# Side-chain changes in a minibinder for a bacterial methyltransferase domain protein

The target is a bacterial 3-demethylubiquinone-9 3-methyltransferase domain protein.

Target sequence: MNGQRFSAYNGGPEFKFSWGVSFMIHVETQKEVDHYWNALSEGGKELMCGWVEDKFGMVWQVTPNILLELISHKDPIKREKATQAMLKMRKIDISVLKEAVK

Starting binder sequence: GKKIKVRLYIAPLDDDDGDDDLALLIIEFQLNPNISMFHYFVLPKEDVPEAIANFKEIDLTRPSLPLSPEEVMKKLASGDAERIDVEIDDDDDD

Here is the predicted structure of the unmutated complex.
């Protein structure tokens, strides 16, 4: 048996060092979003779409469940509107997401 | 054993010039109800069926995600992403 028949594609030496891993924290409320976002971004780096790199270089996604529901919504109009709102955020703002899909 | 929920996401990567052969494979391990771990791979589309069939044997230690958070999240939100749910037994306790 040769498990080497397939391999993940990766960037070579010229590609910036990155781990191909992230951890998602599933939360429900804006208070929980704010709590984890503030804790993880302290000494770290805010990214987009709820992604944040902590001070140790580990990548997290602080993600309210409503975001996942909206970006996979069966109504493609709501899905697109939620997606476009998310693409403009660093920390996720639940009220902005909900307003966008009205 | 304990059962671990795994979800595979497969999305074509491209739309531009020369790299129509590539796909994004994402492996999500649900560690508990509140935390998931995601691994990201870019691989040739022709390799996707074997990767899905043998995902437990993929070398998860290879670093590389040439995509931004925006690019990943757009692919997850697109209508073109395939999702496959799998449960695996965690036999490490056995």
């Amino acid at each position: 048996m040769n498990g080497q028949r397939f391999s993940a594609y990766n960037g070579g030496p010229e590609f910036k060092f990155s781990w191909g891993v992230s951890f998602m924290i599933h939360v429900e409320t804006q208070k929980e979003v704010d709590h984890y976002w503030n804790a993880l971004s302290e000494g770290g780096k805010e990214l987009m779409c709820g992604w944040v790199e902590d001070k140790f270089g580990m990548v997290w996604q602080v993600t309210p469940n409503i975001l996942l529901e909206l970006i996979s919504h069966k109504d493609p109009i709501k899905r697109e509107k939620a997606t476009q709102a998310m693409l403009k955020m660093r920390k996720i703002d639940i009220s902005v997401l909900k307003e966008a899909v009205k | 054993g304990k059962k671990i929920k795994v979800r595979l996401y497969i999305a074509p990567l491209d739309d531009d010039d020369g790299d129509d052969d590539l796909a994004l494979l994402i492996i999500e391990f649900q560690l508990n109800p509140n935390i998931s771990m995601f691994h990201y791979f870019v691989l040739p589309k022709e390799d996707v069926p074997e990767a899905i069939a043998n995902f437990k044997e993929i070398d998860l230690t290879r670093p590389s995600l040439p995509l931004s958070p925006e690019e990943v999240m757009k692919k997850l939100a697109s209508g073109d992403a395939e999702r496959i749910d799998v449960e695996i037994d965690d036999d490490d306790d056995d």

Every structure here is predicted, and every statement about binding is inferred from those predictions rather than measured.

Step 1. The binder receives L31→V, Y40→F, L43→K and K74→P. L31 rests on target F23, helical K74 meets target L87, and L43 makes no lasting contact. Y40 lies against target G20, V21, S22 and W51, with hydrogen bonds to G20, S22 and Q61. Predicted affinity is far lower, so the starting design remains the parent sequence. The binder shifts, V31 loses the target, and F40 keeps only target W51. The missing tyrosine hydroxyl and a proline in a helix are both plausible causes.

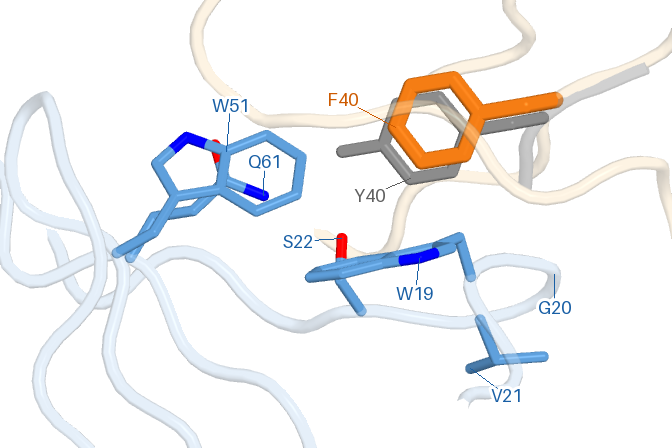
Y40→F beside target G20, S22, W51 and Q61, with the old side chain gray, the new one orange and target residues blue. Here and below, any dashes link polar atoms that lie close in one sampled model; the text counts only contacts that most of the models share.

Step 2. The mutations are L43→F, E57→L, I58→M and L65→F. In the loops, I58 grazes target F6 and L65 grazes target G20; the other two have no stable partner. The set is predicted to be tolerated, with no gain, and is not kept. The binder moves, but none of the new residues engages the target, which probably explains the indifference.

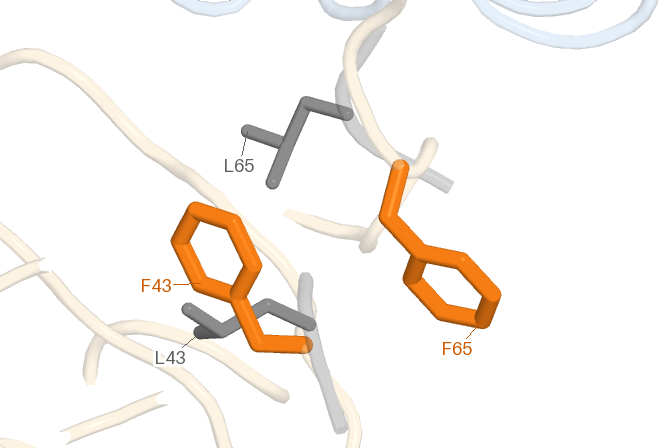
L65→F and L43→F, with the old binder overlaid on the new pose and no target residue near enough to draw.

Step 3. This step combines M37→R, T61→S, A77→G and R83→E. Strand residue M37 covers target V21 and F23, and helical A77 sits against target I71 and T83. R83 brushes target S72, while T61 has no steady contact. The modelled interface improves, and this becomes the parent sequence. R37 keeps both partners, as arginine's long aliphatic stem allows. G77 forms a backbone hydrogen bond to target T83, and binder I58 reaches target W19. Losing the methyl group at 77 may permit a closer approach, though no mutation is tested alone.

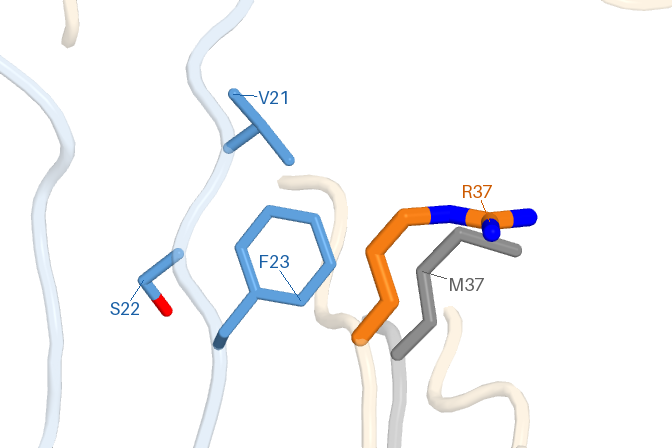
M37→R with target V21, S22 and F23.

Step 4. Next come D19→N, F41→Y, L65→M and M73→N. F41 touches target W19, L65 touches target G20 and W51, and helical M73 lies against target C49, W51 and M86. D19 has no lasting partner. Predicted affinity is about the same, and the parent sequence stays. The binder shifts and positions 41 and 65 disengage, while N73 retains target C49 and M86 and hydrogen-bonds to W51. That polar contact may offset the lost hydrophobic surface.

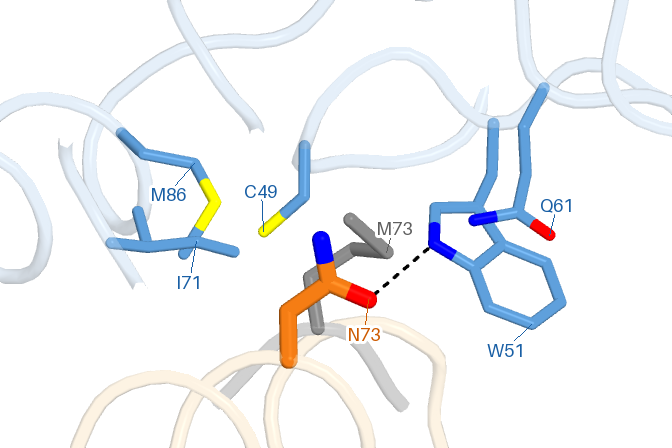
M73→N among target C49, W51 and M86.

Step 5. The binder takes N34→H, I35→L and E70→A. N34 pairs its backbone with target H26, I35 skims target F23, M24 and H26, and helical E70 leans on target M48. The result is inferior by the score and is dropped. H34 and A70 keep their partners and L35 settles on target F23, but binder L31 loses that ring and G77 loses its bond to target T83. L35 may displace L31, and these losses could outweigh the gains.

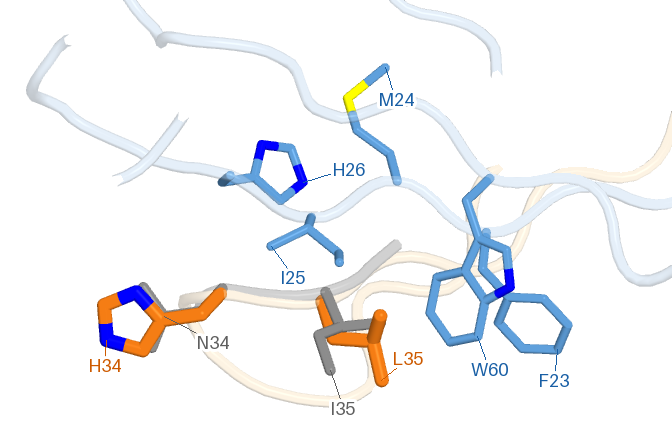
I35→L and N34→H near target F23, M24 and H26.

Step 6. Here N34→H accompanies P63→A and K74→R. N34 has its backbone bond to target H26, loop residue P63 only just reaches target W19, and K74 rests on target L87. The combination is predicted to be advantageous and becomes the parent sequence. H34 and R74 keep the same partners, A63 has none, and the repositioned binder gives up contacts with target W19, L47 and, through binder L65, W51. The contacts do not explain the gain. Since N34→H appears in both this step and the last, it does not decide the outcome alone.

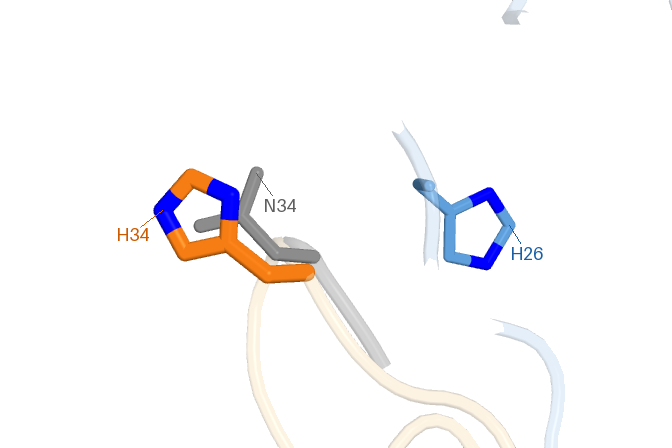
N34→H beside target H26, with the old binder overlaid on the new pose.

Step 7. The single mutation R37→W replaces a strand residue that now rests on target F23. The score is essentially unchanged, so arginine stays. W37 meets the same ring, and binder P69 regains target L47. The position apparently accepts a large aromatic group and does not need a positive charge.

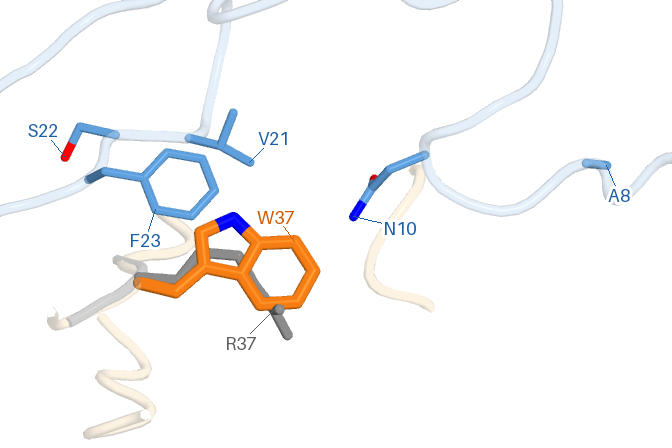
R37→W near target V21, S22 and F23.

Step 8. The mutations are F41→W, L65→Y and P69→T. In the parent sequence, F41 contacts target F6, L65 contacts target W19, and helical P69 lies on target W51. The modelled interface deteriorates sharply, and none is kept. W41 disengages and Y65 only grazes target W19 and G20, while T69 touches target L47 and W51. Similar losses at 41 and 65 are tolerated in step 4, so suspicion falls on the bulk of tryptophan or on removing proline, whose rigid ring suits an aromatic face.

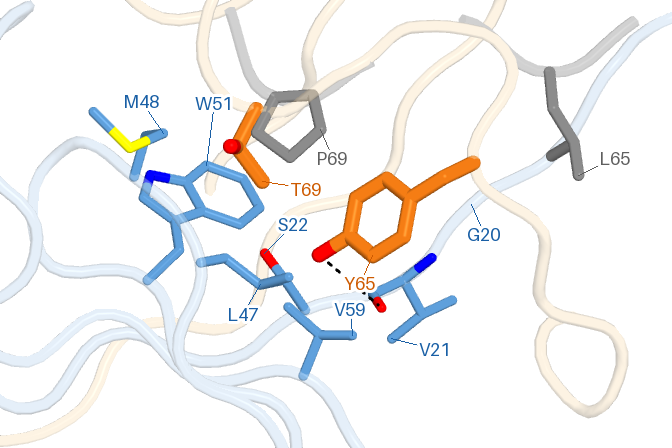
L65→Y and P69→T near target G20, L47 and W51, with the old binder overlaid on the new pose.

Step 9. This step makes D59→E, A63→L, P69→V and R74→L. The two loop residues, D59 and A63, have no steady contact; P69 meets target W51 and R74 meets target L87. Predicted affinity is lower, and the parent sequence stands. L63 reaches target G20 and W51, V69 touches target M48, C49 and W51, and L74 keeps L87. However, the binder shifts and its V72 leaves target W51. Added hydrophobic bulk around this tryptophan may unsettle the helix's fit.

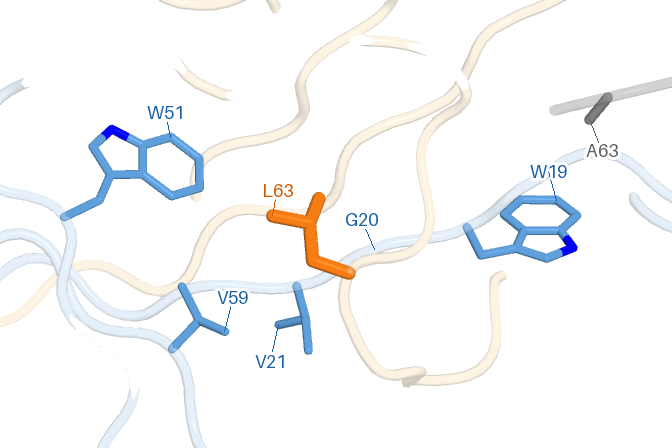
A63→L near target W19, G20 and W51, with the old binder overlaid on the new pose.

Step 10. S61→Y alters a loop residue with no lasting target contact. The mutation is predicted to be tolerated but brings no benefit, and serine stays. The binder shifts and its P69 picks up target L47, yet Y61 finds no partner, presumably because it lies too far away.

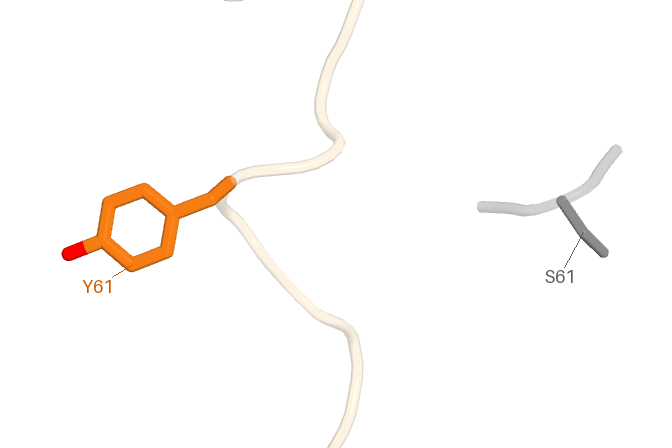
S61→Y, with the old binder overlaid on the new pose and no target residue within drawing range.

Step 11. L60→F changes a loop residue that lies against target R5 and F6. The modelled interface is about as good as before, and leucine is retained. F60 disengages and binder H39 leaves target V21, while binder A63, L65 and P69 gain target G20, W51 and L47, respectively. These exchanges seem to cancel.

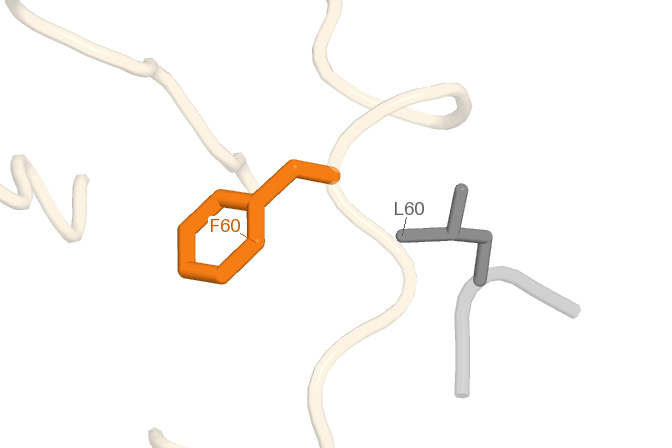
L60→F, with the old binder overlaid on the new pose and no target residue close enough to show.

Step 12. The binder receives R37→L, D59→Q and S78→L. R37 rests on target F23, S78 brushes target R79, and D59 has no stable partner. The design is far inferior by the score and is discarded. L37 still meets target F23, and the other two barely reach the target. The binder moves: its E70 gains target C49 and L87, but R74 loses L87 and G77 loses its bond to target T83. Loosening this end of the helix may account for the decline.

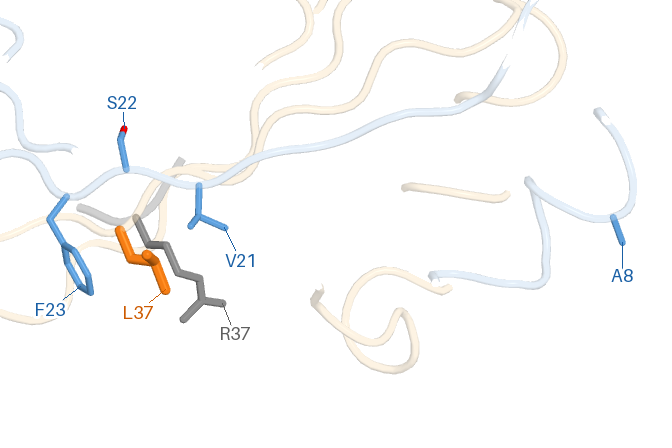
R37→L near target V21, S22 and F23.

Step 13. The mutations are S36→F, R37→L, Y40→N and S61→N. S36 hydrogen-bonds to target M24 and H26, R37 touches target F23, and S61 is unengaged. Y40 holds its network with target G20, V21, S22, W51 and Q61. The set is predicted to be severely damaging and is not kept. F36 retains the backbone bond to target M24 but only packs against H26, and L37 keeps F23. N40 bonds to the backbone of target W19 and G20 but loses its other partners, probably because asparagine lacks tyrosine's reach and ring. The S36 hydroxyl may also be missed, and L37 has now appeared in two large declines.

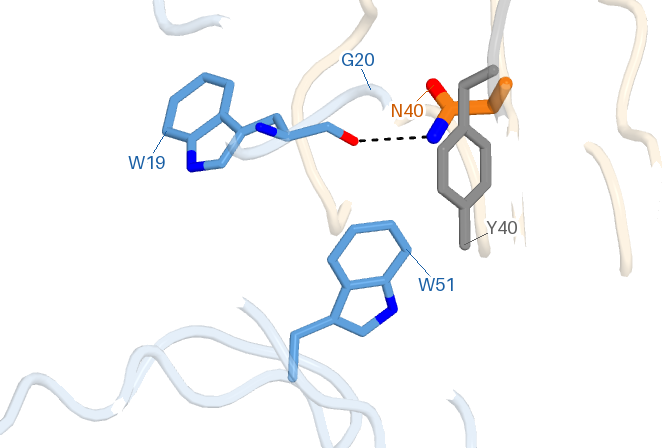
Y40→N with target W19, G20 and W51, the old binder overlaid on the new pose.

Step 14. E57→Y changes a residue of the binder's first helix that has no steady target contact. Predicted affinity hardly changes, and glutamate stays. Y57 is also unengaged, which suggests, along with the leucine of step 2, that this position contributes little to the interface.

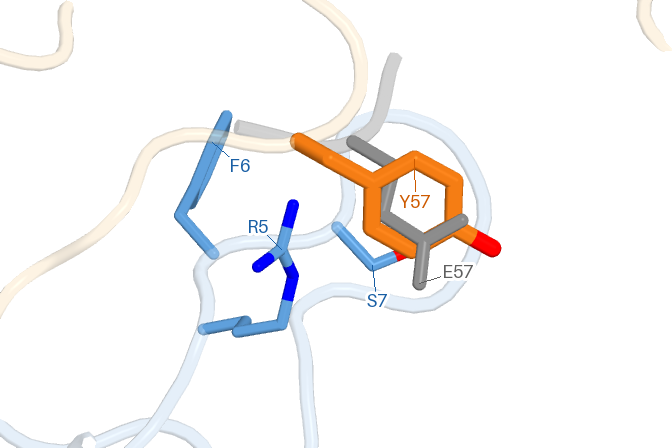
E57→Y with target R5, F6 and S7.

Step 15. This step combines H34→Y, I35→D, F41→L and I58→W. H34 pairs with the backbone of target H26, I35 skims target F23, M24 and H26, F41 touches target F6, and I58 has no lasting contact. Predicted affinity is much lower, and the parent sequence remains. No reliable arrangement of the complex emerges, so new contacts cannot be assigned. Aspartate is a reasonable suspect, since it favors strands poorly and would bring a charge near hydrophobic residues.

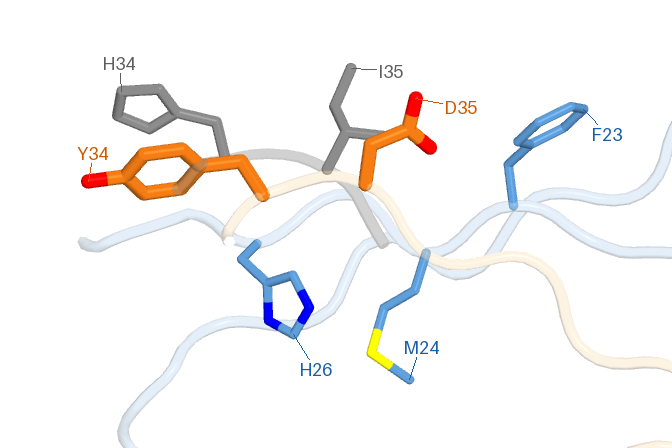
H34→Y and I35→D near target F23, M24 and H26.

Step 16. F38→L changes a strand residue that pairs its backbone with target S22 and lays its side chain on target M24. The design is superior by the score and becomes the parent sequence. L38 preserves both interactions. As the binder shifts, its E28 gains a hydrogen bond to target H26, A63 meets target G20, and L65 meets target W51. The gain belongs to this one mutation, whose smaller side chain may let the two proteins settle together more comfortably.

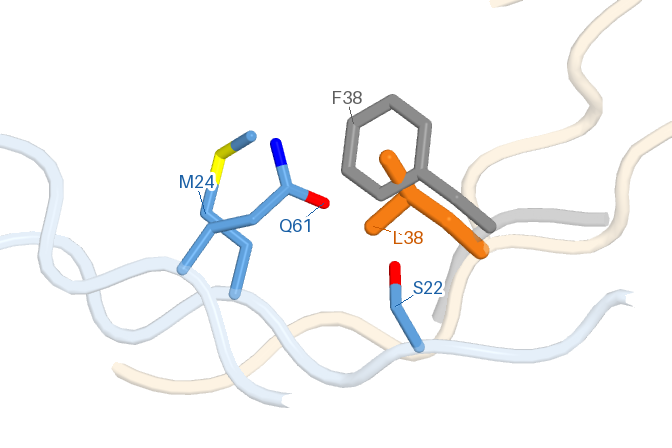
F38→L with target S22, M24 and Q61.

Step 17. The mutations are L31→R, E70→D, S78→N and G79→L. L31 rests on target F23 and E70 on target M48, while loop residues S78 and G79 brush target R79. The modelled interface deteriorates, and the set is not kept. D70 retains target M48 and L79 gains target S72 and R79, but R31 and N78 have no steady contact. The hydrogen bonds from binder E28 to target H26 and from binder G77 to target T83 disappear. These losses, with the loss of leucine on F23, probably outweigh the new packing.

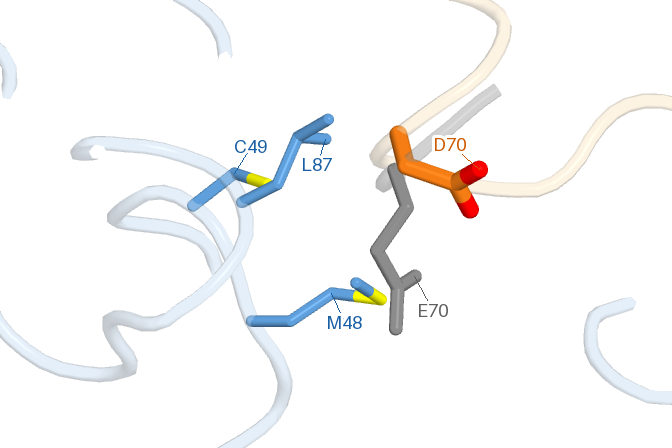
E70→D near target M48, C49 and L87.

The best design overall is that of step 16, which carries M37→R, T61→S, A77→G, R83→E, N34→H, P63→A, K74→R and F38→L. Its predicted affinity is far higher than that of the starting design, and its interface is modelled with confidence.

Final binder sequence: GKKIKVRLYIAPLDDDDGDDDLALLIIEFQLNPHISRLHYFVLPKEDVPEAIANFKEIDLSRASLPLSPEEVMRKLGSGDAEEIDVEIDDDDDD

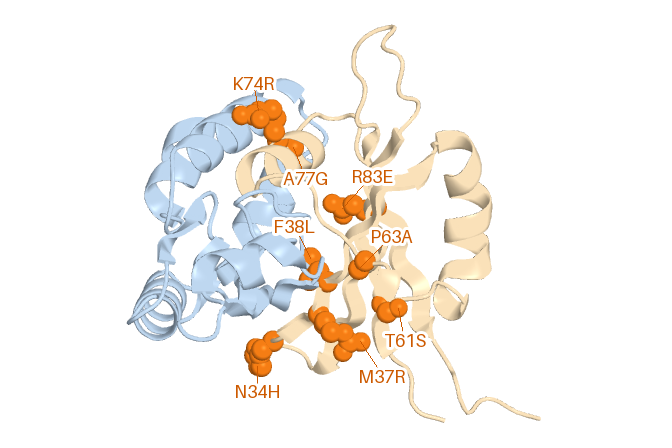
The whole final complex, with the target pale blue, the binder pale orange and side chains that differ from the start as orange spheres.

The predictions favor a binder that pairs a strand with this target, running backbone hydrogen bonds from binder positions 34, 36, 38 and 40 to target H26, M24, S22 and G20. Position 40 is best served by tyrosine, whose ring meets target W51 and whose hydroxyl can supply polar contacts. Leucine is preferred to phenylalanine at 38, the only gain traced to a single mutation. Binder S36 and E28 offer hydrogen bonds to target H26, while target F23 is covered by leucine at 31 and a long or large side chain at 37.

The predictions also favor a helix laid across target W51, M48 and L87, using binder P69, E70, V72, R74 and either methionine or asparagine at 73. Glycine at 77 accompanies a backbone hydrogen bond to target T83, which several weaker designs lose.

The models argue against replacing binder Y40, L31, P69 or E70, and against aspartate at 35, leucine at 37 or proline at 74, although all of these changes occur only in combination with others. Larger side chains at 57, 60 and 61 bring no predicted benefit, and added hydrophobic contact does not appear to help when it disturbs the fit of the strand or helix.